# Mutating a minibinder against a bacterial cupin

The target is a cupin type-2 domain-containing protein from Pseudomonadota, part of a family known for its β-barrel fold.

Target sequence: MNNPTFSSGDFVHVPASLAAGEDVGTLLHEGVRTTTLDAFSKTRKHEVHVVDLPSRSISMTFGALQPLQGSGLHRHNYETIIYIISGTGFSMVGETLVAWTAGDAVYIPVWRWHKHINTSEDAEVTYIACENTPLLQALGVALREEAS

The starting design is a helical minibinder of 77 residues: SREEDALVDRAIEEVARRLMRYVPSPDFNDLMVRGASDDAPEEDAEKYEEIKALKRAFDPLTAEQRRRRRRRRRDDQ

Modelled complex:
């Protein structure tokens, strides 16, 4: 390959006609935090709500950390961007602590051990996490490891 | 000043190093929950209070670093 950057013309032969994606489910997940898809919260030791929409390649999760609470420590081969909605805290990403507050975003590279910590004694942290997990799951190559 | 900025950065690094003694532990969240209880064993309560003290130092330092970075951007314009 003579060019490390691909153009849109390099990726897809576009047919003479192109149909919009079919309706395969709901387009709206109403009240993500208030609907109870809470099974992950018990195993992850903090409040987690998965956005239940039929996205094929991206996922979104709403998370909350109570005062002084931390997430579980893990790593996975899907990358994550976390956007902080409210609160103040830090993330462990490998051996680095990354401090953040509301309005910040944190990048978690693939296969880095990571954990998120609420540093407030009296306020919760809320965040959105976006990951390419569904793409890797569809390819049969998604990997995740929890610290024991 | 640049010297003051470096002092803030070093203080953050020192507090972070001490926090890293606890943060990677798989049972960190359980320690925080146990240590916060009214009937916590003395050892758990002591670890909890140490972590809280480190967090109390960390937050204002990182807030100060953030303010200094904003000031530098404005001054460089």
């Amino acid at each position: 390959m003579n060019n490390p950057t691909f153009s849109s013309g390099d990726f897809v032969h576009v047919p003479a006609s192109l149909a919009a994606g079919e309706d395969v489910g709901t387009l709206l997940h109403e009240g993500v935090r208030t609907t109870t898809l809470d099974a992950f919260s018990k195993t992850r030791k903090h409040e987690v709500h998965v956005v239940d929409l039929p996205s094929r390649s991206i996922s979104m999760t709403f998370g909350a950390l109570q005062p002084l609470q931390g997430s579980g420590l893990h790593r996975h081969n899907y990358e994550t961007i976390i956007y902080i909605i409210s609160g103040t805290g830090f993330s462990m990403v490998g051996e680095t602590l990354v401090a953040w507050t509301a309005g910040d975003a944190v990048y978690i590279p693939v296969w880095r051990w990571h954990k998120h910590i609420n540093t407030s004694e009296d306020a919760e942290v809320t965040y959105i996490a976006c990951e390419n997990t569904p793409l890797l799951q569809a390819l049969g190559v998604a990997l995740r490891e929890e610290a024991s | 000043s640049r010297e003051e900025d470096a002092l803030v950065d070093r203080a953050i690094e020192e507090v972070a190093r001490r926090l890293m003694r606890y943060v990677p532990s798989p049972d960190f969240n359980d320690l925080m929950v146990r240590g916060a209880s009214d009937d916590a064993p003395e050892e758990d309560a002591e670890k909890y209070e140490e972590i809280k003290a480190l967090k109390r130092a960390f937050d204002p330092l990182t807030a100060e670093q953030r303010r200094r970075r904003r000031r530098r951007r404005r001054d460089d314009q």

The site spans strands and loops. The target's strands present a hydrophobic patch made of F90, M92, L97, A99 and I117, with charged D104 and K115 nearby. Its loops add K45, L68, G70, T119, E121 and the tail residues A147 and S148.

All structures and outcomes here are computed by modelling and comparing interfaces, not measured. Each candidate mutates the current lead, the best binder so far, and is judged against it.

## Candidate 1: M20→D and R66→V

In the starting binder, M20 on helix 1 rests against target M92 and L97, while R66 on helix 3 forms a salt bridge with target D104. Mutating both is predicted to weaken binding.

The candidate cannot be placed reliably on the target. Putting a charge beside hydrophobic residues and removing a salt bridge are both plausible costs.

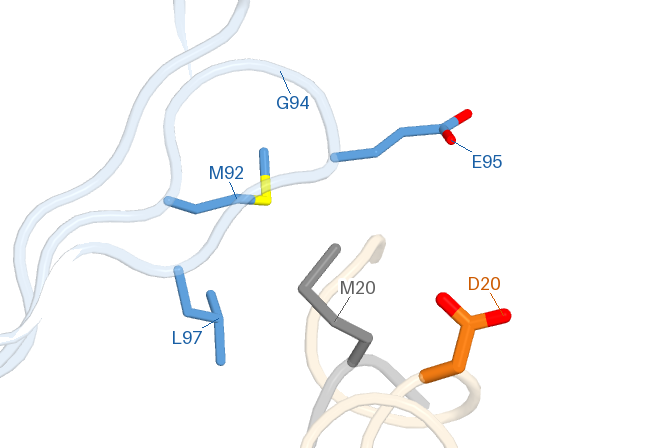
M20→D laid onto the earlier pose near target M92 and L97, with the old side chain gray, the new one orange and target residues blue. Throughout, dashed lines are the polar contacts of just the one model drawn; the text goes by what most predictions agree on, which may be fewer bonds.

## Candidate 2: P24→Q and F28→Y

Binder P24 touches target M92 at the end of helix 1, and F28 on helix 2 meets target I117. This pair is predicted to strengthen binding greatly, and the candidate becomes the current lead.

Y28 keeps the I117 contact, adds target G70 and hydrogen-bonds to the backbone of target L68. Q24 only grazes target L73 and M92. Tyrosine's hydroxyl offers a likely explanation, though the two mutations' contributions cannot be separated.

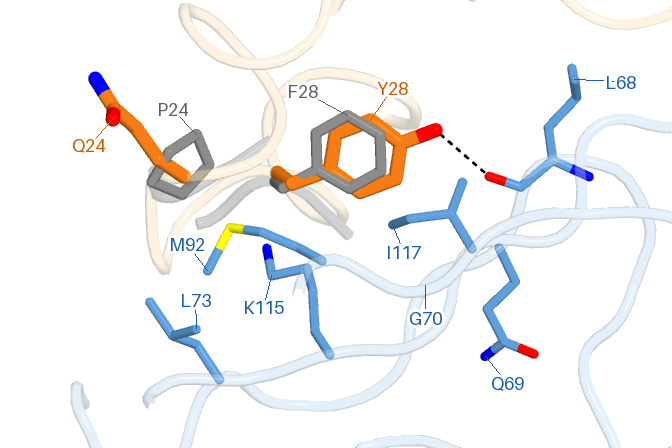
P24→Q and F28→Y with target L68, G70, M92 and I117.

## Candidate 3: M20→L and S25→D

Binder M20 now lies against target M92, E95, T96 and L97, and the backbone of loop residue S25 hydrogen-bonds to target K115. The mutations are predicted to improve binding, so both carry forward.

L20 keeps to M92 and E95, and D25 retains the backbone bond. Leucine may suit the helix, and aspartate may benefit from the nearby lysine's charge, although no salt bridge appears.

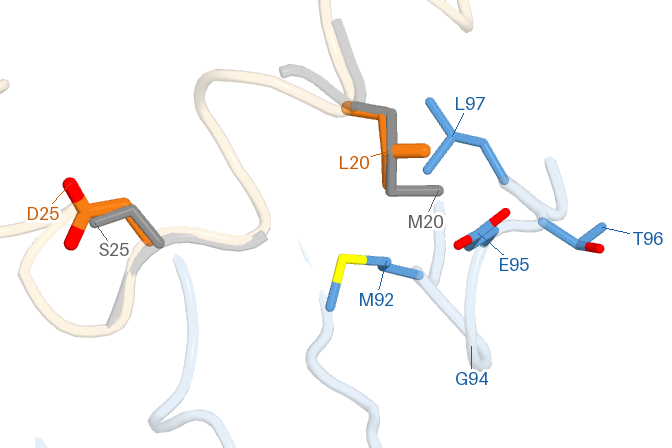
M20→L and S25→D, shown with target M92, E95 and L97.

## Candidate 4: P26→S

P26, in the binder's loop between helices 1 and 2, sits against target A147 and S148. Serine here is predicted to impair binding.

S26 reaches only A147, and helix 3 gives up some packing against target L68 and E121. Proline's rigid ring probably helps to shape the loop as well as providing contact surface.

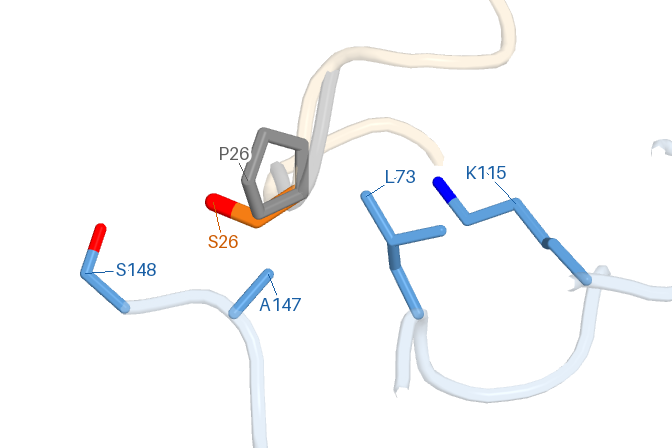
P26→S near target L73, K115, A147 and S148.

## Candidate 5: R56→K and D59→N

On binder helix 3, R56 makes a salt bridge with target E121, and D59 hydrogen-bonds to target T119. These swaps are predicted to weaken binding sharply.

K56 hardly reaches E121. N59 keeps the T119 bond and adds contacts with target T88 and G89, including a bond to the G89 backbone. Those gains may not repay the lost salt bridge or aspartate's missing charge.

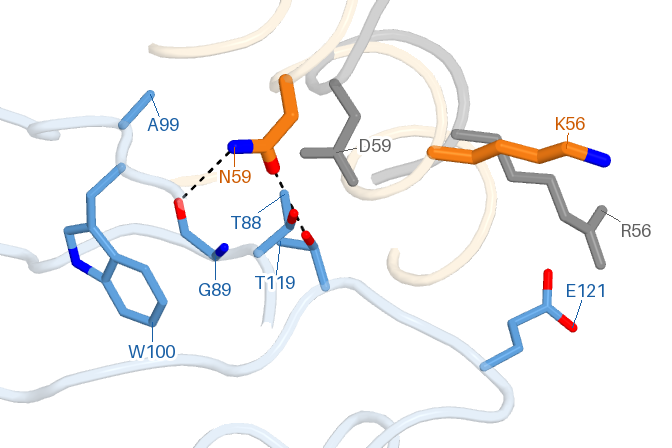
R56→K and D59→N with target T88, G89, T119 and E121.

## Candidate 6: P26→Y and N29→H

Binder P26 meets the target's tail, while N29 on helix 2 hydrogen-bonds to the backbones of target K45 and G70. Together the mutations are predicted to impair binding severely.

The binder shifts: Y26 bonds through its backbone to target K115, and H29 pairs backbone to backbone with target L68. Binder D25 and Y28 lose their own bonds to those residues, suggesting that the new contacts displace a more favorable network.

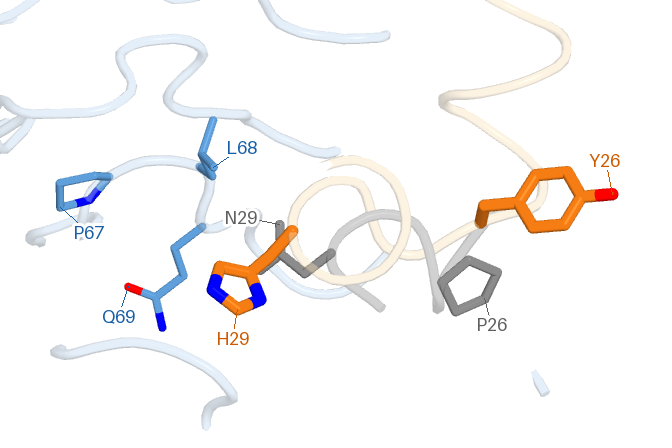
P26→Y and N29→H near target P67, L68 and Q69, with the old binder laid onto the new pose.

## Candidate 7: N29→D

This mutation turns the binder amide that links target K45 and G70 into a carboxylate of similar size. It is predicted to weaken binding.

D29 forms a salt bridge with target K115 instead, and the hydrogen bonds from binder V23, D25 and Y28 disappear. Aspartate's side chain cannot donate a hydrogen bond as asparagine's can, which probably makes it a poorer partner for the target's backbone.

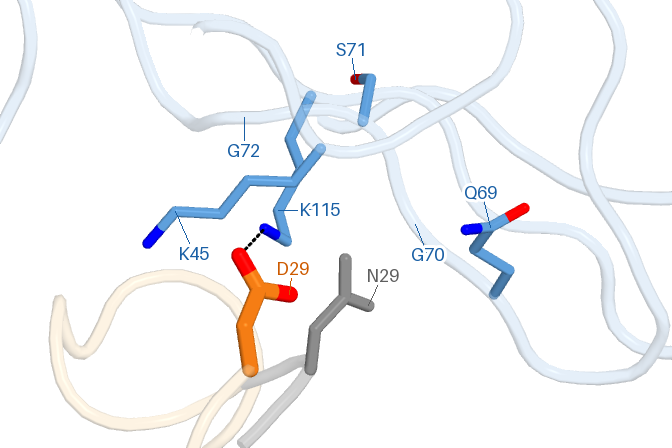
N29→D among target K45, G70 and K115.

## Candidate 8: Y48→L and R56→I

Along binder helix 3, Y48 leans on target L68 and R56 pairs with target E121. Replacing them is predicted to impair binding heavily.

No dependable bound arrangement emerges. Isoleucine cannot form the salt bridge, a likely cost, but losing the aromatic ring may matter too.

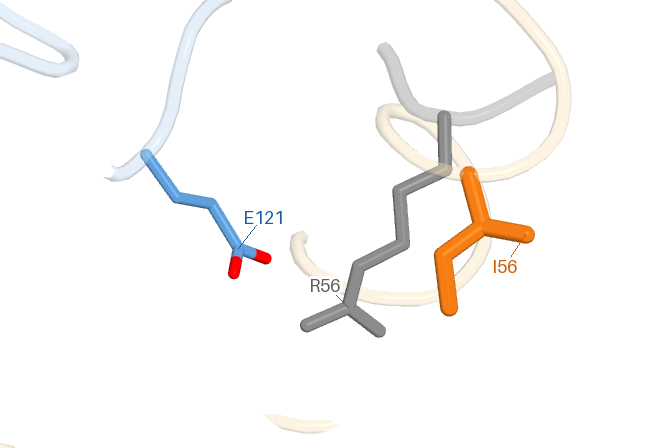
R56→I beside target E121.

## Candidate 9: L20→Y and P26→I

Binder L20 contacts target M92 and E95, and P26 contacts target A147 and S148. Binding is predicted to weaken greatly with this pair.

The binder's position becomes uncertain, so contacts cannot explain the result. Tyrosine might crowd helix 1, or isoleucine might unsettle the loop.

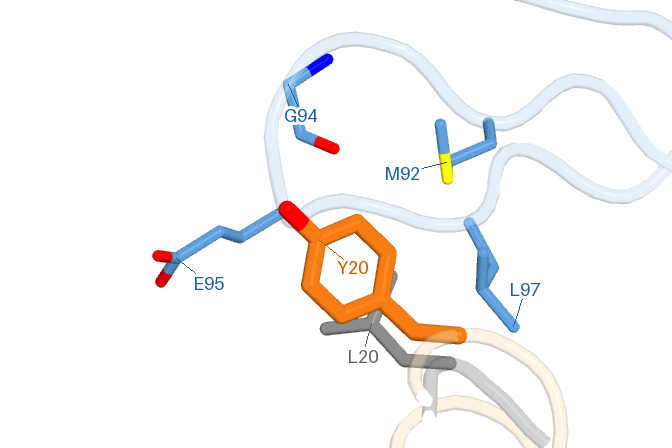
L20→Y laid onto the earlier pose, near target M92, E95 and L97.

## Candidate 10: Y28→F and D59→S

Binder Y28 bonds to the target's L68 backbone and touches G70 and I117, while binder D59 both bonds to and rests against target T119. The combination is predicted to impair binding substantially.

F28 retains only I117, and S59 keeps the T119 hydrogen bond without the packing. This fits a useful role for the tyrosine hydroxyl, although the smaller, neutral residue at 59 could share the blame.

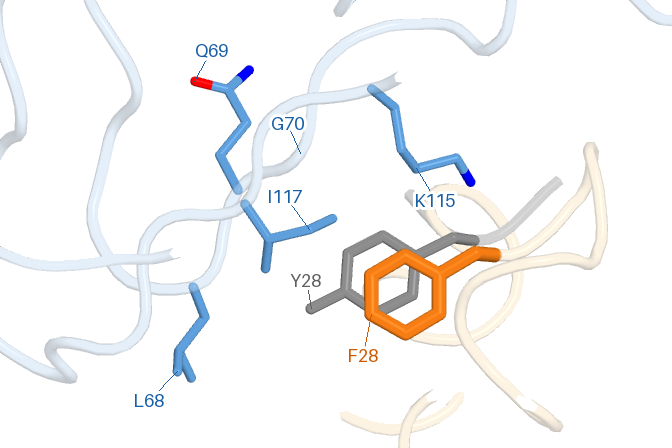
Y28→F with target L68, G70 and I117.

## Candidate 11: P26→Y

Tyrosine now replaces the binder proline beside target A147 and S148, with no accompanying mutation. Alone, it is predicted to weaken binding markedly.

Y26 touches S148 and makes a backbone hydrogen bond to target K45, but binder K52 and K55 lose contacts with target L68. As with serine, losing proline seems to disturb helix 3, and the added bulk may compound the problem.

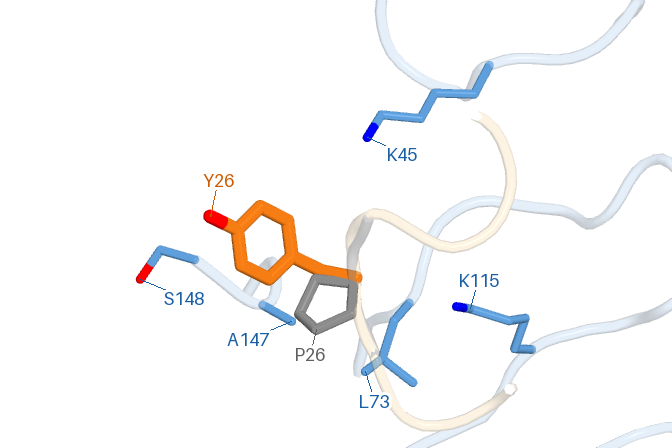
P26→Y near target K45, A147 and S148.

## Candidate 12: N29→S and F58→V

Binder N29 bonds to the target backbone at K45 and G70, and F58 on helix 3 covers target F90 and A99. Shrinking both is predicted to impair binding severely.

The modelled complex is too uncertain to assign contacts. Serine may be too short to make asparagine's bonds, and valine would cover less of the hydrophobic patch.

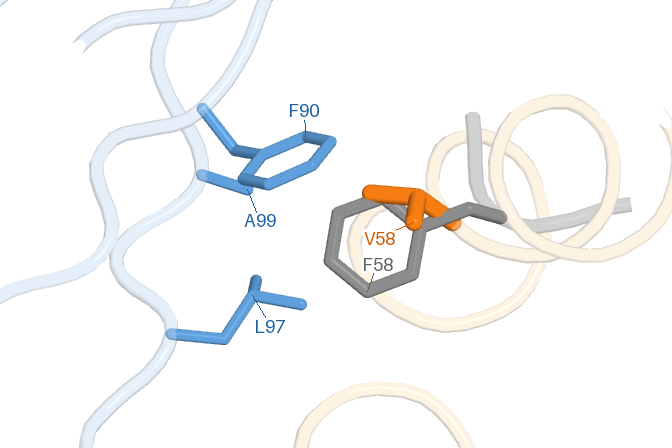
F58→V with target F90, L97 and A99.

## Candidate 13: M32→F and D59→Y

M32 on binder helix 2 touches target L68, and D59 hydrogen-bonds to target T119. Aromatic rings at both positions are predicted to weaken binding by a wide margin.

F32 still meets L68, but Y59 trades T119 for target T88, and binder Y28 loses its hold on target L68 and G70. The larger side chains may push the polar contacts out of alignment.

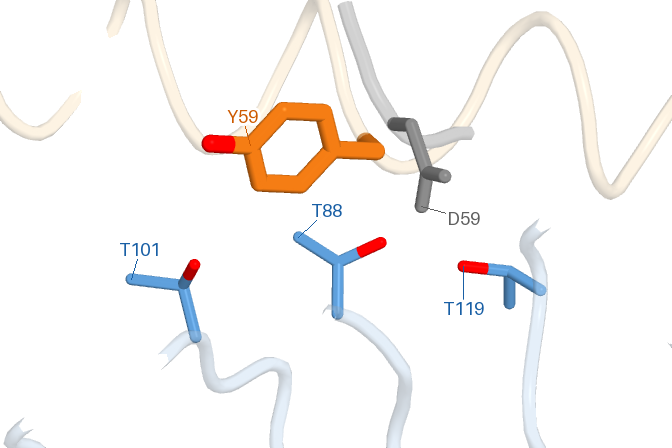
D59→Y near target T88, T101 and T119.

## Candidate 14: K55→I

K55 on binder helix 3 lies against target L68 and T119 and hydrogen-bonds to the target backbone at L68 and N118. Isoleucine is predicted to strengthen binding, and it joins the current lead.

I55 keeps only the T119 contact, while binder V23 gains target M92 and binder F58 gains target L97. A compact nonpolar residue may let the helices settle onto the hydrophobic patch, and it avoids the cost of stripping water from a lysine.

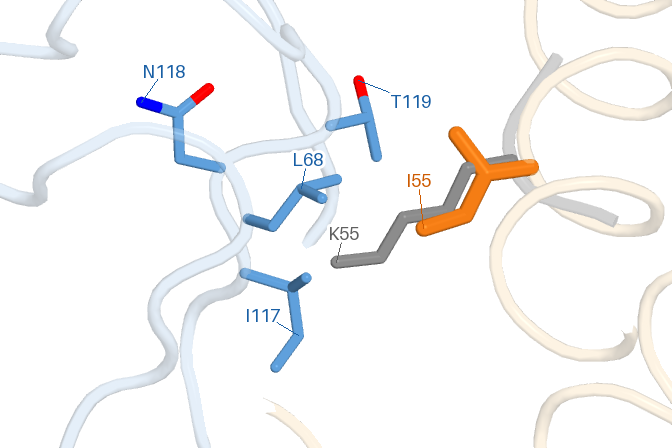
K55→I with target L68, N118 and T119.

## Candidate 15: N29→Q and K52→N

Binder N29 links the backbones of target K45 and G70, and K52 on helix 3 lies along target L68. These mutations are predicted to impair binding.

Q29 keeps the G70 bond and touches target Q69 but loses K45, while N52 only skims L68. Binder Y28 also loses its hydrogen bond. Side-chain length may be at fault in either place, too long at 29 or too short at 52.

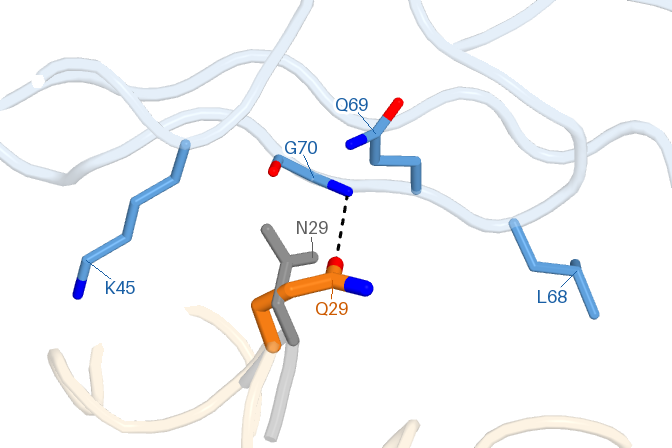
N29→Q among target K45, L68, Q69 and G70.

## Candidate 16: Q24→S and Y28→W

Binder Q24 touches target M92, and Y28 engages target L68, G70 and I117. Predicted binding is essentially unchanged, so the current lead stays.

W28 preserves the L68 backbone bond and the I117 contact, while S24 makes only glancing contacts. Like tyrosine, tryptophan combines an aromatic surface with a hydrogen-bond donor, which may be what this position needs.

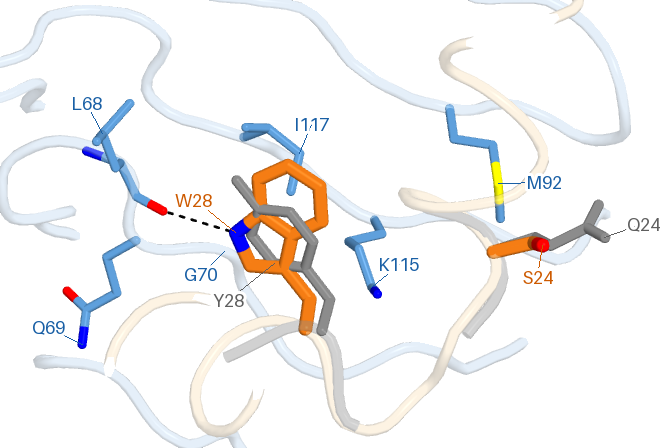
Q24→S and Y28→W with target L68, G70, M92 and I117.

## Candidate 17: Q24→L and P26→L

In the current lead, Q24 meets target M92, while P26 nestles against target L73 and A147 and bonds through its backbone to target K45. Leucine at both positions is predicted to weaken binding.

L24 still touches M92, and L26 keeps K45 and A147 while exchanging L73 for target S148. Such similar contacts explain little, though a loop loosened by losing proline would fit the earlier results.

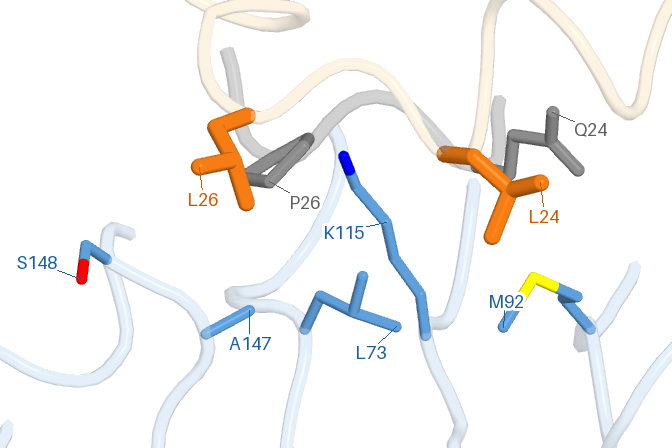
Q24→L and P26→L near target L73, M92, A147 and S148.

## The final design and what the target wants

Candidate 14 is the best design overall. It carries M20→L, P24→Q, S25→D, F28→Y and K55→I, which together are predicted to improve binding greatly over the start.

Final sequence: SREEDALVDRAIEEVARRLLRYVQDPDYNDLMVRGASDDAPEEDAEKYEEIKALIRAFDPLTAEQRRRRRRRRRDDQ

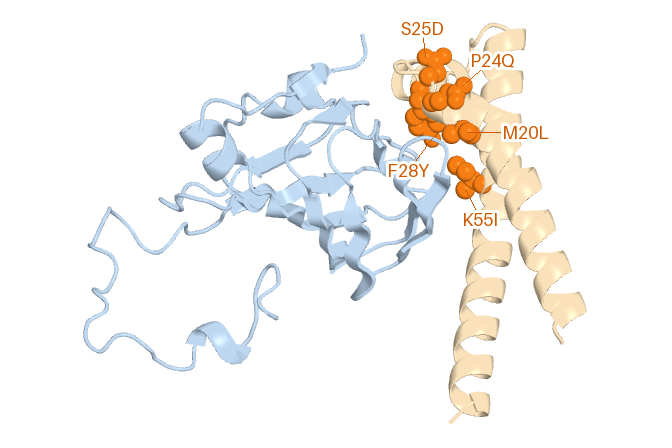
The final complex, with the target pale blue, the binder pale orange and side chains that differ from the start as orange spheres.

The predictions favor nonpolar cover for the target's strand patch, supplied by binder A16, L19, L20, V23 and F58. Beside target T119, they prefer isoleucine to lysine at binder position 55, even at the price of hydrogen bonds.

At the target's loops, they favor well-matched polar groups. Binder position 28 appears to suit an aromatic donor, tyrosine or perhaps tryptophan, facing the target's L68 backbone. Position 29 does best as asparagine, bonding to target K45 and G70. Binder position 26 does best as proline, whereas position 24 seems more tolerant.

The favored design also keeps binder M32 and K52 against target L68, binder D59 bonded to target T119, and binder R56 and R66 paired with target E121 and D104. These positions change only in double mutants, so their individual importance is less certain. The predictions argue against replacing the loop proline or putting a negative charge at 29 and, more tentatively, against breaking the salt bridges, shrinking F58 or adding bulk at 32 and 59.